The target here is 3,4-dihydroxy-2-butanone 4-phosphate synthase from Micrococcaceae, an enzyme that supplies one of the building blocks of riboflavin; the sequence used may be a single domain of it. The binder is a nanobody of 122 residues. Every structure and every effect on binding described below is computed by a structure prediction model, not measured. Residues are numbered sequentially along each chain as shown, not by an antibody scheme.

Target sequence: MNAAVHLESAAAAAAVNTDGASGGQAAAPAKGLDSIEDAVRAMAAGRPVLVVDNEDRENEGDIIFAAQHATPALMGWTIRYSSGVICVPLTGERADALALPPMTAVNEDAKGTAYTVSCDAAIGVSTGISATDRALTARILADPQASPASVTRPGHIFPLRAVDGGVRERQGHTEAAVDLCRLAGLEPVGVIAEVVYDDGEMMRLDGLRSFAAEHGCPLISIEDLVAYLEAGAGGTQREDVRVTPGVQKEKR

Starting binder sequence: QVQLVESGGGSVQPGESLRLSCQASGRISDFDAMAWYRQAPGKQRELVARIVRIGIKVYGDSAWGRFTISRDNTRNTVYLQMTSLNVEDTAVYYCNGKSWDYDGSPGGENYWGRGTQVTVSS

A model of the two together, with the target as the first chain:
């Protein structure tokens, strides 16, 4: 996976100042949310999408991409613009097959996020923390041939156990990532991380719209994804997709 | 148990076209994705094209702009229309079908055909 990630340097100037959503909103018309099919198309290409949940849950936006398409450049971009806590949603069956038990005996998280023990790829990493190392770990977690010996515990990637019924059962970013991968025809293993401003504060919807425009990412909501799946998601032909893992130039 | 059988391979000259077919023994509408991969001598197997259940068509770099994947659910057949062929397209082309089971094996079930040879020579 050697596709280069092209990152716009506008963030460097904005990172020095107040809001990470530098001037882009002021220069461009307001944008609504994108279609689920646009997000599925981006996922299928190996590109990241942004997913916001509702105010009643975390009221956060996550970068989401397919773990099998994790490159060092895409992971580095994700680390730069997120909390830096890189989670890998996967199915319960996958977690069991890889011997990834719950991180704690009693889950005290208010939202019930189902962390397993953390892990690193067993072979091919140095300390496990770099973008290169975490991208490899993410790809290993998506590898159908991986076994419990393929990773060591603990590590620097945090697998999350998705509920079997997906985002229709639990409206979280964990389940959204797995369902988006399934819709895209990919291994049901995603990578997620919460988007932050350069000062580390959580980016909310207005900031996420500007971020999405600046980085060329589709922006969708979990609510729309649930509605899409409940309507019996019918395939409508759209523009053909080229596999080019990484971040695209601004997309309007 | 689903079987995938490729056909339509053969020898052609640069610039010519070929259409590959993949006949499935079961309903291809039951797959979450159908795909064509290829493997040239001394190279790794690579994605050529994929079509997912909802109709999105995905292409690898080598196929972009020249090849088209399509499917016919009533005939349980997936096609690869190849145009503007060149010698670098010489490879064995494999049909792949993938389905997910929420309670099944990690990464779902993969079915592979035996492959069909495409040879492009001047």
């Amino acid at each position: 996976m050697n596709a280069a990630v092209h990152l716009e340097s506008a963030a460097a100037a904005a990172a020095v100042n107040t809001d990470g959503a530098s001037g882009g909103q002021a220069a461009a018309p307001a944008k609504g949310l994108d279609s689920i099919e646009d997000a599925v198309r981006a996922m299928a290409a190996g590109r990241p999408v942004l997913v916001v949940d509702n105010e009643d849950r975390e009221n956060e936006g996550d970068i989401i991409f397919a773990a099998q398409h994790a490159t060092p450049a895409l992971m580095g971009w994700t680390i730069r613009y997120s909390s830096g806590v890189i989670c890998v949603p996967l199915t319960g069956e996958r977690a069991d097959a890889l011997a990834l038990p719950p991180m704690t005996a009693v889950n005290e998280d208010a939202k019930g996020t189902a962390y397993t023990v953390s892990c690193d790829a067993a072979i091919g990493v140095s300390t496990g923390i770099s973008a290169t190392d975490r991208a490899l770990t993410a790809r290993i977690l998506a590898d159908p041939q991986a076994s419990p010996a393929s990773v060591t515990r603990p590590g620097h990637i945090f697998p999350l156990r998705a509920v079997d019924g997906g985002v229709r059962e639990r409206q979280g970013h964990t389940e959204a990532a797995v369902d988006l991968c399934r819709l895209a025809g990919l291994e049901p293993v995603g990578v997620i991380a919460e988007v932050v401003y350069d000062d580390g504060e959580m980016m909310r919807l207005d900031g996420l719209r500007s971020f999405a425009a600046e980085h060329g990412c589709p922006l969708i909501s979990i609510e729309d994804l649930v509605a899409y799946l409940e309507a019996g998601a019918g395939g409508t032909q759209r523009e053909d997709v080229r596999v080019t893992p990484g971040v695209q130039k601004e997309k309007r | 148990q689903v079987q995938l059988v490729e056909s339509g391979g053969g020898s052609v000259q640069p610039g010519e076209s070929l259409r590959l077919s993949c006949q499935a023994s079961g309903r291809i509408s039951d797959f979450d994705a159908m795909a064509w991969y290829r493997q040239a001598p001394g190279k790794q197997r690579e994605l050529v094209a994929r079509i997912v259940r909802i109709g999105i068509k995905v292409y690898g770099d080598s196929a972009w702009g020249r090849f088209t994947i399509s499917r016919d659910n009533t005939r349980n057949t997936v096609y690869l229309q190849m145009t503007s062929l060149n010698v670098e397209d010489t490879a064995v082309y494999y049909c792949n079908g993938k389905s997910w089971d929420y309670d099944g094996s990690p990464g779902g079930e993969n079915y592979w055909g035996r492959g069909t040879q495409v040879t492009v020579s001047s």

In the predicted complex, the starting design sits across several separate stretches of the target. Its CDR2 runs beside the target loop D240 to V243, where the backbones of the binder's K57 and Y59 hydrogen-bond with the target's backbone. Nearby, the binder's I56 lies against V40 and R41 on a target helix, V52 touches A184, and V58 rests on V241. Two framework residues add to this side: D61 forms a salt bridge with the target's R242, and W64 covers D240, V241 and R242. CDR3 reaches the other side, where K98 pairs with the target's E187, W100 spreads over G185 to P188, and Y102 lies on R182. Each round below compares a variant with the working design, the best found up to that point.

The first round makes the substitution A33S in CDR1. The model predicts that A33S strengthens the interface with the target, and the variant becomes the working design. Alanine at 33 has only a marginal contact with the target's G185, and serine has the same. Serine adds a small polar hydroxyl at little cost in size, but the listed contacts do not explain the gain.

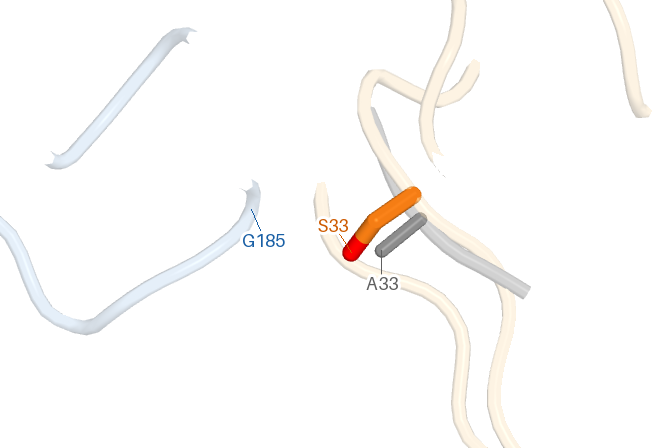
Close-up of A33S, with the old side chain in gray, the new one in orange and the target's G185 in blue. Each close-up shows one of several predicted models, with close polar atoms joined by dashes; the text follows the consensus of the predictions, so the two can differ.

The next substitution is Y59R, in CDR2. The predicted grip of the Y59R variant on the target loosens, and by a large margin, so the working design stays as it is. Y59 rests its ring on the target's D240, while its backbone pairs with V241 and V243. With arginine, the model finds no placement it trusts. Arginine's positive charge might have been expected to suit D240, so charge attraction alone appears not to replace what tyrosine does here.

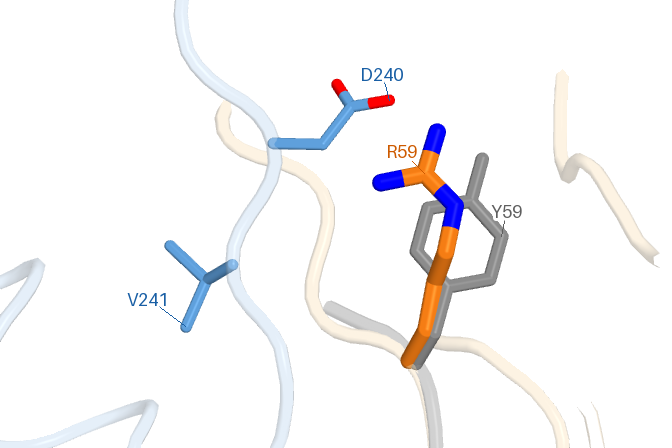
Close-up of Y59R, laid onto the earlier design's pose, with the target's D240 and V241.

Still in CDR2, the next round tries V58A. If V58A is applied to the binder, binding is predicted to go up, and the substitution is carried forward. Both valine and the smaller alanine rest on the target's V241, so that contact survives the trim. The binder also shifts in its pose, and Y102 loses its contact with the target's R182. A smaller side chain may let the binder settle differently, though the contacts alone do not account for the improvement.

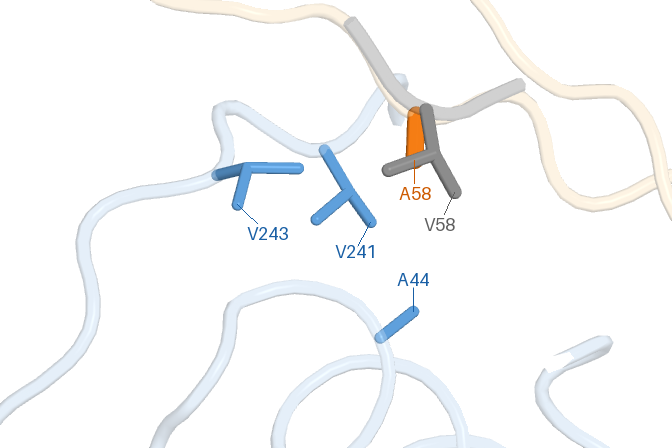
Close-up of V58A, with the target's A44, V241 and V243.

Position 33, now serine, is revisited with S33N. The S33N variant's predicted binding to the target falls far short of the working design, which is kept. Serine has only a slight contact with the target's G185; with asparagine, no dependable pose emerges. Asparagine is also polar but larger, so the likelier problem is size, not a lack of polarity.

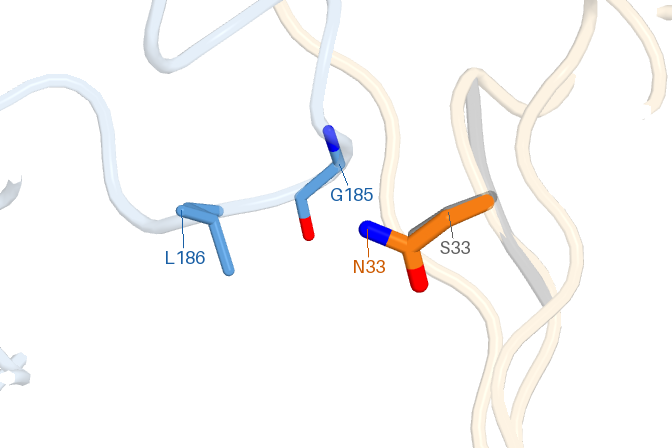
Close-up of S33N, laid onto the earlier design's pose, with the target's G185 and L186.

The next round returns to position 59 with Y59W. The model predicts that Y59W greatly weakens the interface with the target, and the working design is unchanged. At stake are the same contacts as before: the tyrosine ring against the target's D240 and the backbone pairing with V241 and V243. Tryptophan is aromatic too, yet the model cannot place this variant with confidence. Aromatic character is evidently not enough by itself, and tryptophan's greater bulk is a plausible reason.

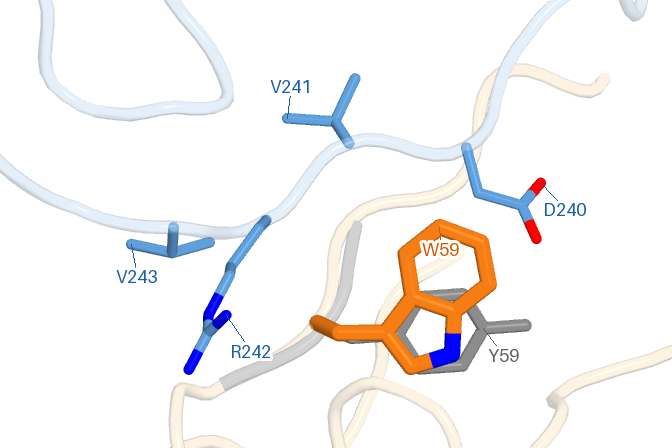
Close-up of Y59W, laid onto the earlier design's pose, with the target's D240, V241, R242 and V243.

I56W changes a CDR2 residue that faces the target's helix. The predicted grip of the I56W variant on the target loosens severely, so isoleucine stays. I56 lies against V40 and the target's R41, a modest greasy contact. Once tryptophan takes its place, the predicted complex loses any reliable arrangement. Both side chains are hydrophobic, which again points to size as the probable difficulty.

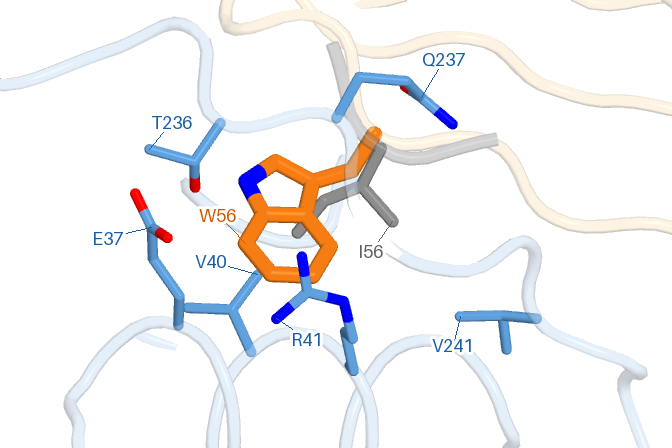
Close-up of I56W, laid onto the earlier design's pose, with the target's E37, V40, R41, T236, Q237 and V241.

Position 33 is then given a hydrophobic side chain, S33L. If S33L is applied to the binder, binding is predicted to go down steeply, and serine is retained. The slight contact between S33 and the target's G185 gives way to a variant with no trustworthy pose. Leucine is both bulkier than serine and unable to hydrogen-bond through its side chain; either property could be responsible.

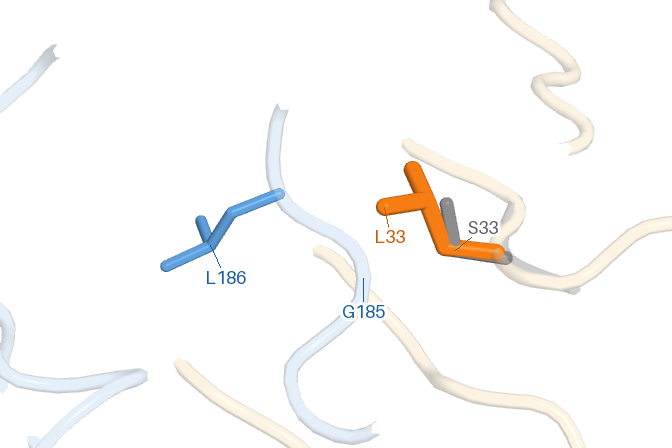
Close-up of S33L, laid onto the earlier design's pose, with the target's G185 and L186.

One residue earlier in CDR1, D32N replaces an acid with its neutral counterpart. The D32N variant's predicted binding to the target outperforms the working design, and the substitution is carried forward. D32 has no lasting contact with the target, while N32 grazes R182 and G185. The larger changes lie elsewhere: the pose shifts, the S33 side chain now hydrogen-bonds to the backbone of the target's G185 and rests against that residue, and K98 gains contact with L186. Losing a negative charge near an arginine would not obviously help, so the improvement more likely reflects the new pose.

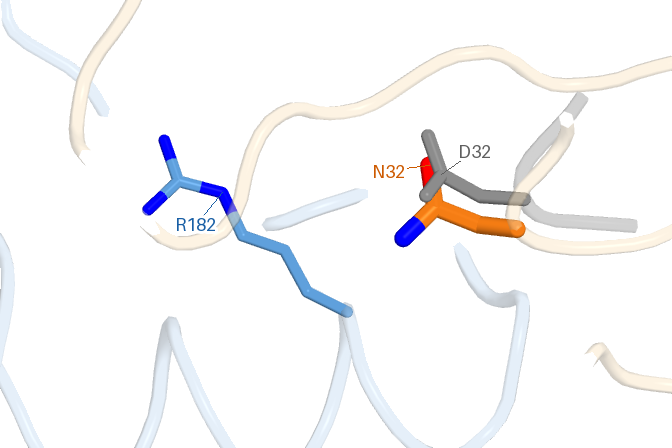
Close-up of D32N, with the target's R182.

Tyrosine 59 is next replaced by an acid, Y59D. The model predicts that Y59D weakens the interface with the target by a wide margin, and the working design stands. The tyrosine's contact with D240 and its backbone pairing with V241 and V243 are again what the change puts at risk, and again no credible pose results. Aspartate is small and negatively charged, and it would sit near the target's own D240, so repulsion is a reasonable suspicion.

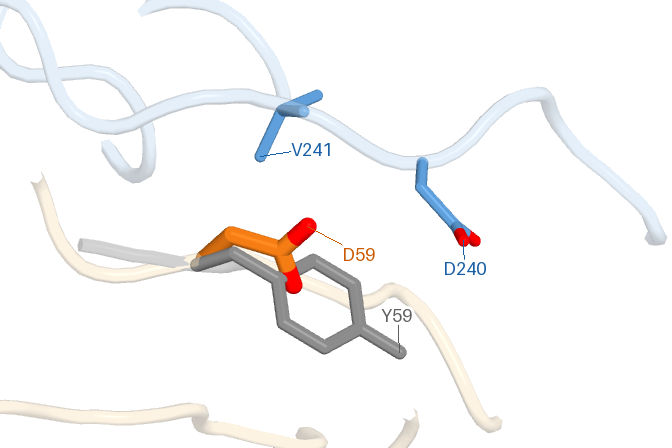
Close-up of Y59D, laid onto the earlier design's pose, with the target's D240 and V241.

The next round places a long, charged side chain at position 33, S33R. The predicted grip of the S33R variant on the target loosens badly, so the working design is kept. Here the model does show the new residue in place, and R33 keeps both the hydrogen bond to the backbone of the target's G185 and the contact with that residue. W100 even gains contact with G185 and L186. In exchange, K98 loses L186, Y102 loses L183, and N110 loses its hydrogen bond to the target's E187. The larger side chain may hold its own contact at the expense of neighbors in CDR3.

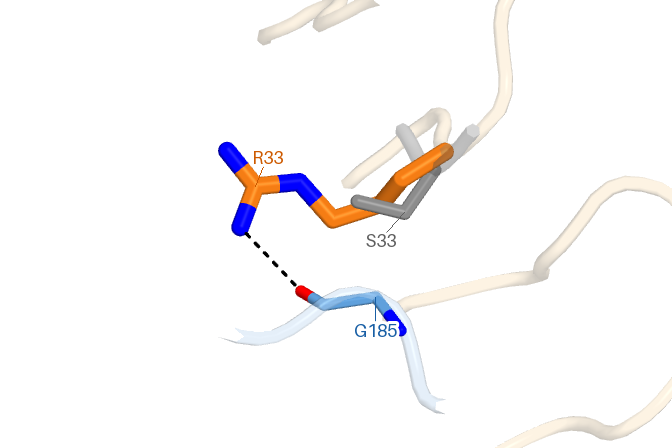
Close-up of S33R, with the target's G185.

In CDR3, Y102E exchanges an aromatic ring for an acid. If Y102E is applied to the binder, binding is predicted to go down, and tyrosine stays. Y102 lies against the target's R182, L183 and L229, whereas E102 has no lasting contact and the pose shifts. Glutamate's charge is opposite to that of R182, but it lacks the broad ring that can also cover leucines, which probably matters more here.

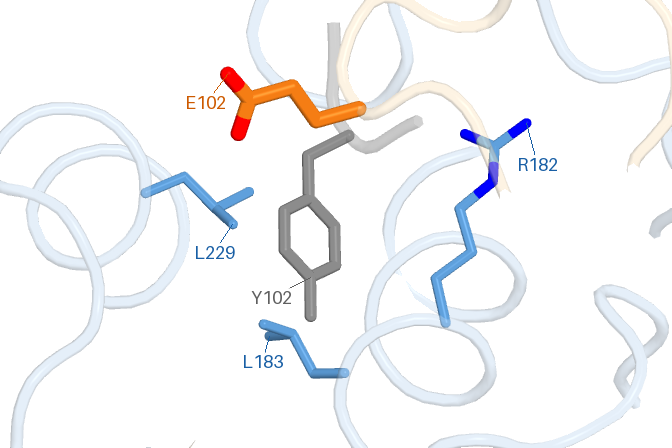
Close-up of Y102E, with the target's R182, L183 and L229.

S33P brings proline to position 33. The S33P variant's predicted binding to the target falls well below that of the working design, which remains in place. Serine's side chain hydrogen-bonds to the backbone of the target's G185; proline's cannot, and the model offers no pose worth relying on. Proline is also rigid, so the loss of the hydroxyl may not be the only cause.

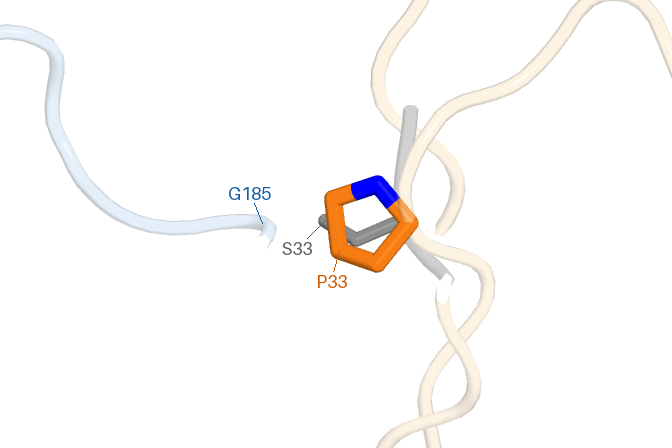
Close-up of S33P, with the target's G185.

Further along CDR3, G107S gives a side chain to a residue that has none. The model predicts that G107S strengthens the interface with the target, and the variant becomes the working design. G107 only skims the target's E93. S107 hydrogen-bonds to T91, to E93 and to the backbone of R94, while its own backbone also bonds to E93. Nearby, P106 gains contact with D164 and a backbone hydrogen bond to R182, and Y102 reaches G165. There are losses too, as S33 no longer rests against G185 and Y102 leaves L183. The added hydroxyl offers a natural explanation for the new polar contacts.

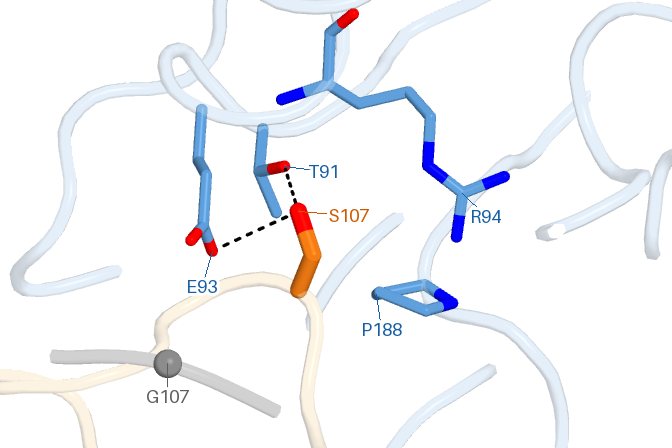
Close-up of G107S, with the old binder laid onto the new pose and the target's T91, E93, R94 and P188.

The neighboring proline is changed next, P106M. The predicted grip of the P106M variant on the target loosens, and proline is kept. P106 lies against the target's E93 and D164 and hydrogen-bonds through its backbone to R182; M106 holds none of these steadily. S33 and V52 gain contact with G185, but Y102 loses G165 and S107 loses its hydrogen bond to T91. Methionine is far more flexible than proline, which may make this stretch of CDR3 harder to hold in place.

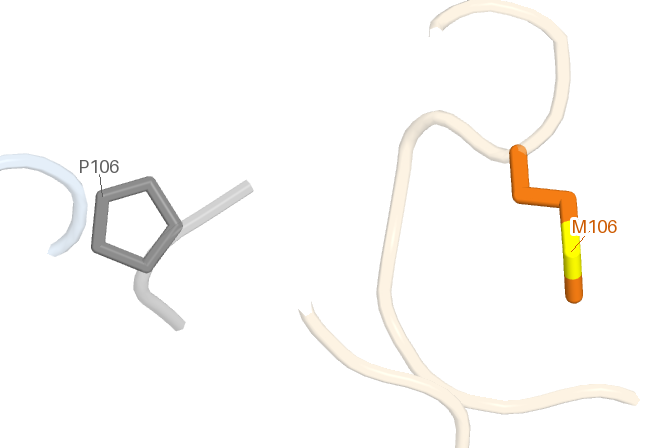
Close-up of P106M, with the old binder laid onto the new pose and no target residue close enough to be drawn.

A58V puts valine back at position 58, now in a changed background. If A58V is applied to the binder, binding is predicted to go down, and alanine remains. Both side chains touch the target's V241, though the pose shifts. The result agrees with the earlier V58A round, which suggests that the smaller side chain suits this spot, even if the contacts do not show why.

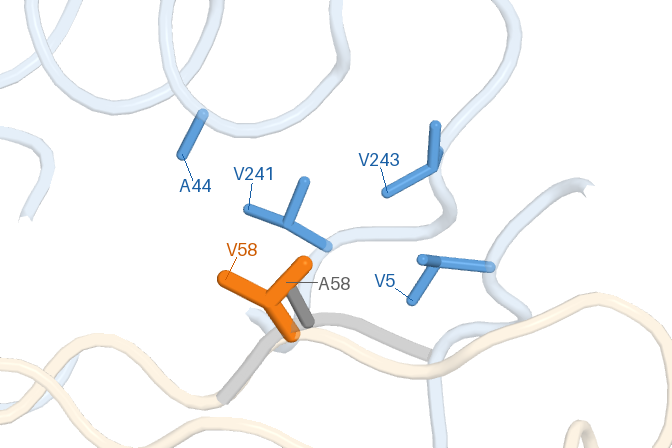
Close-up of A58V, with the target's V5, A44, V241 and V243.

The best design overall is therefore the starting nanobody with D32N, A33S, V58A and G107S, and its predicted binding is far better than that of the start.

Final binder sequence: QVQLVESGGGSVQPGESLRLSCQASGRISDFNSMAWYRQAPGKQRELVARIVRIGIKAYGDSAWGRFTISRDNTRNTVYLQMTSLNVEDTAVYYCNGKSWDYDGSPSGENYWGRGTQVTVSS

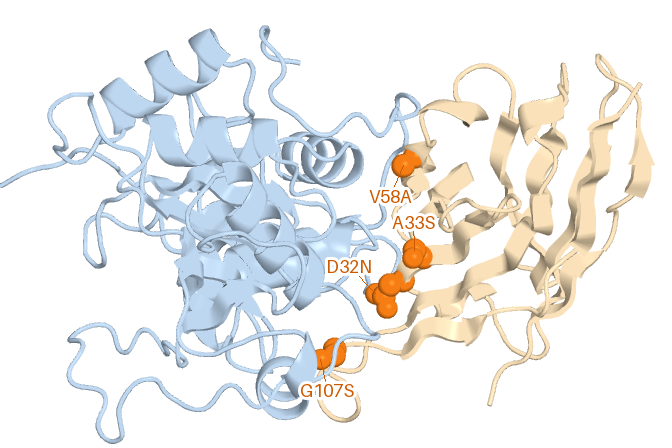
The whole final complex, with the target in pale blue, the binder in pale orange and the side chains that differ from the start as orange spheres.

Taken together, the predictions favor a binder that meets this target on two sides. Along the target's D240 to V243 loop, they favor tyrosine at 59: a positive, a negative and a larger aromatic replacement all fail badly. They favor alanine over valine at 58, and isoleucine over tryptophan at 56. Around the target's G185, position 33 wants a small serine. Alanine is tolerated but ranks lower, while asparagine, leucine, arginine and proline are all strongly disfavored, even though arginine keeps the local contact. Asparagine is preferred to aspartate at 32, for reasons the contacts leave open.

In CDR3, the predictions favor an aromatic ring at 102 over an acid, proline over methionine at 106, and at 107 a small hydroxyl side chain that can bond with the target's T91, E93 and R94. The salt bridges from the binder's D61 to R242 and from K98 to E187, along with the broad contacts of W64 and W100, also appear in the final interface, but no substitution tests them. What to avoid most is bulk at 33 and 56, and any of the tried replacements for Y59.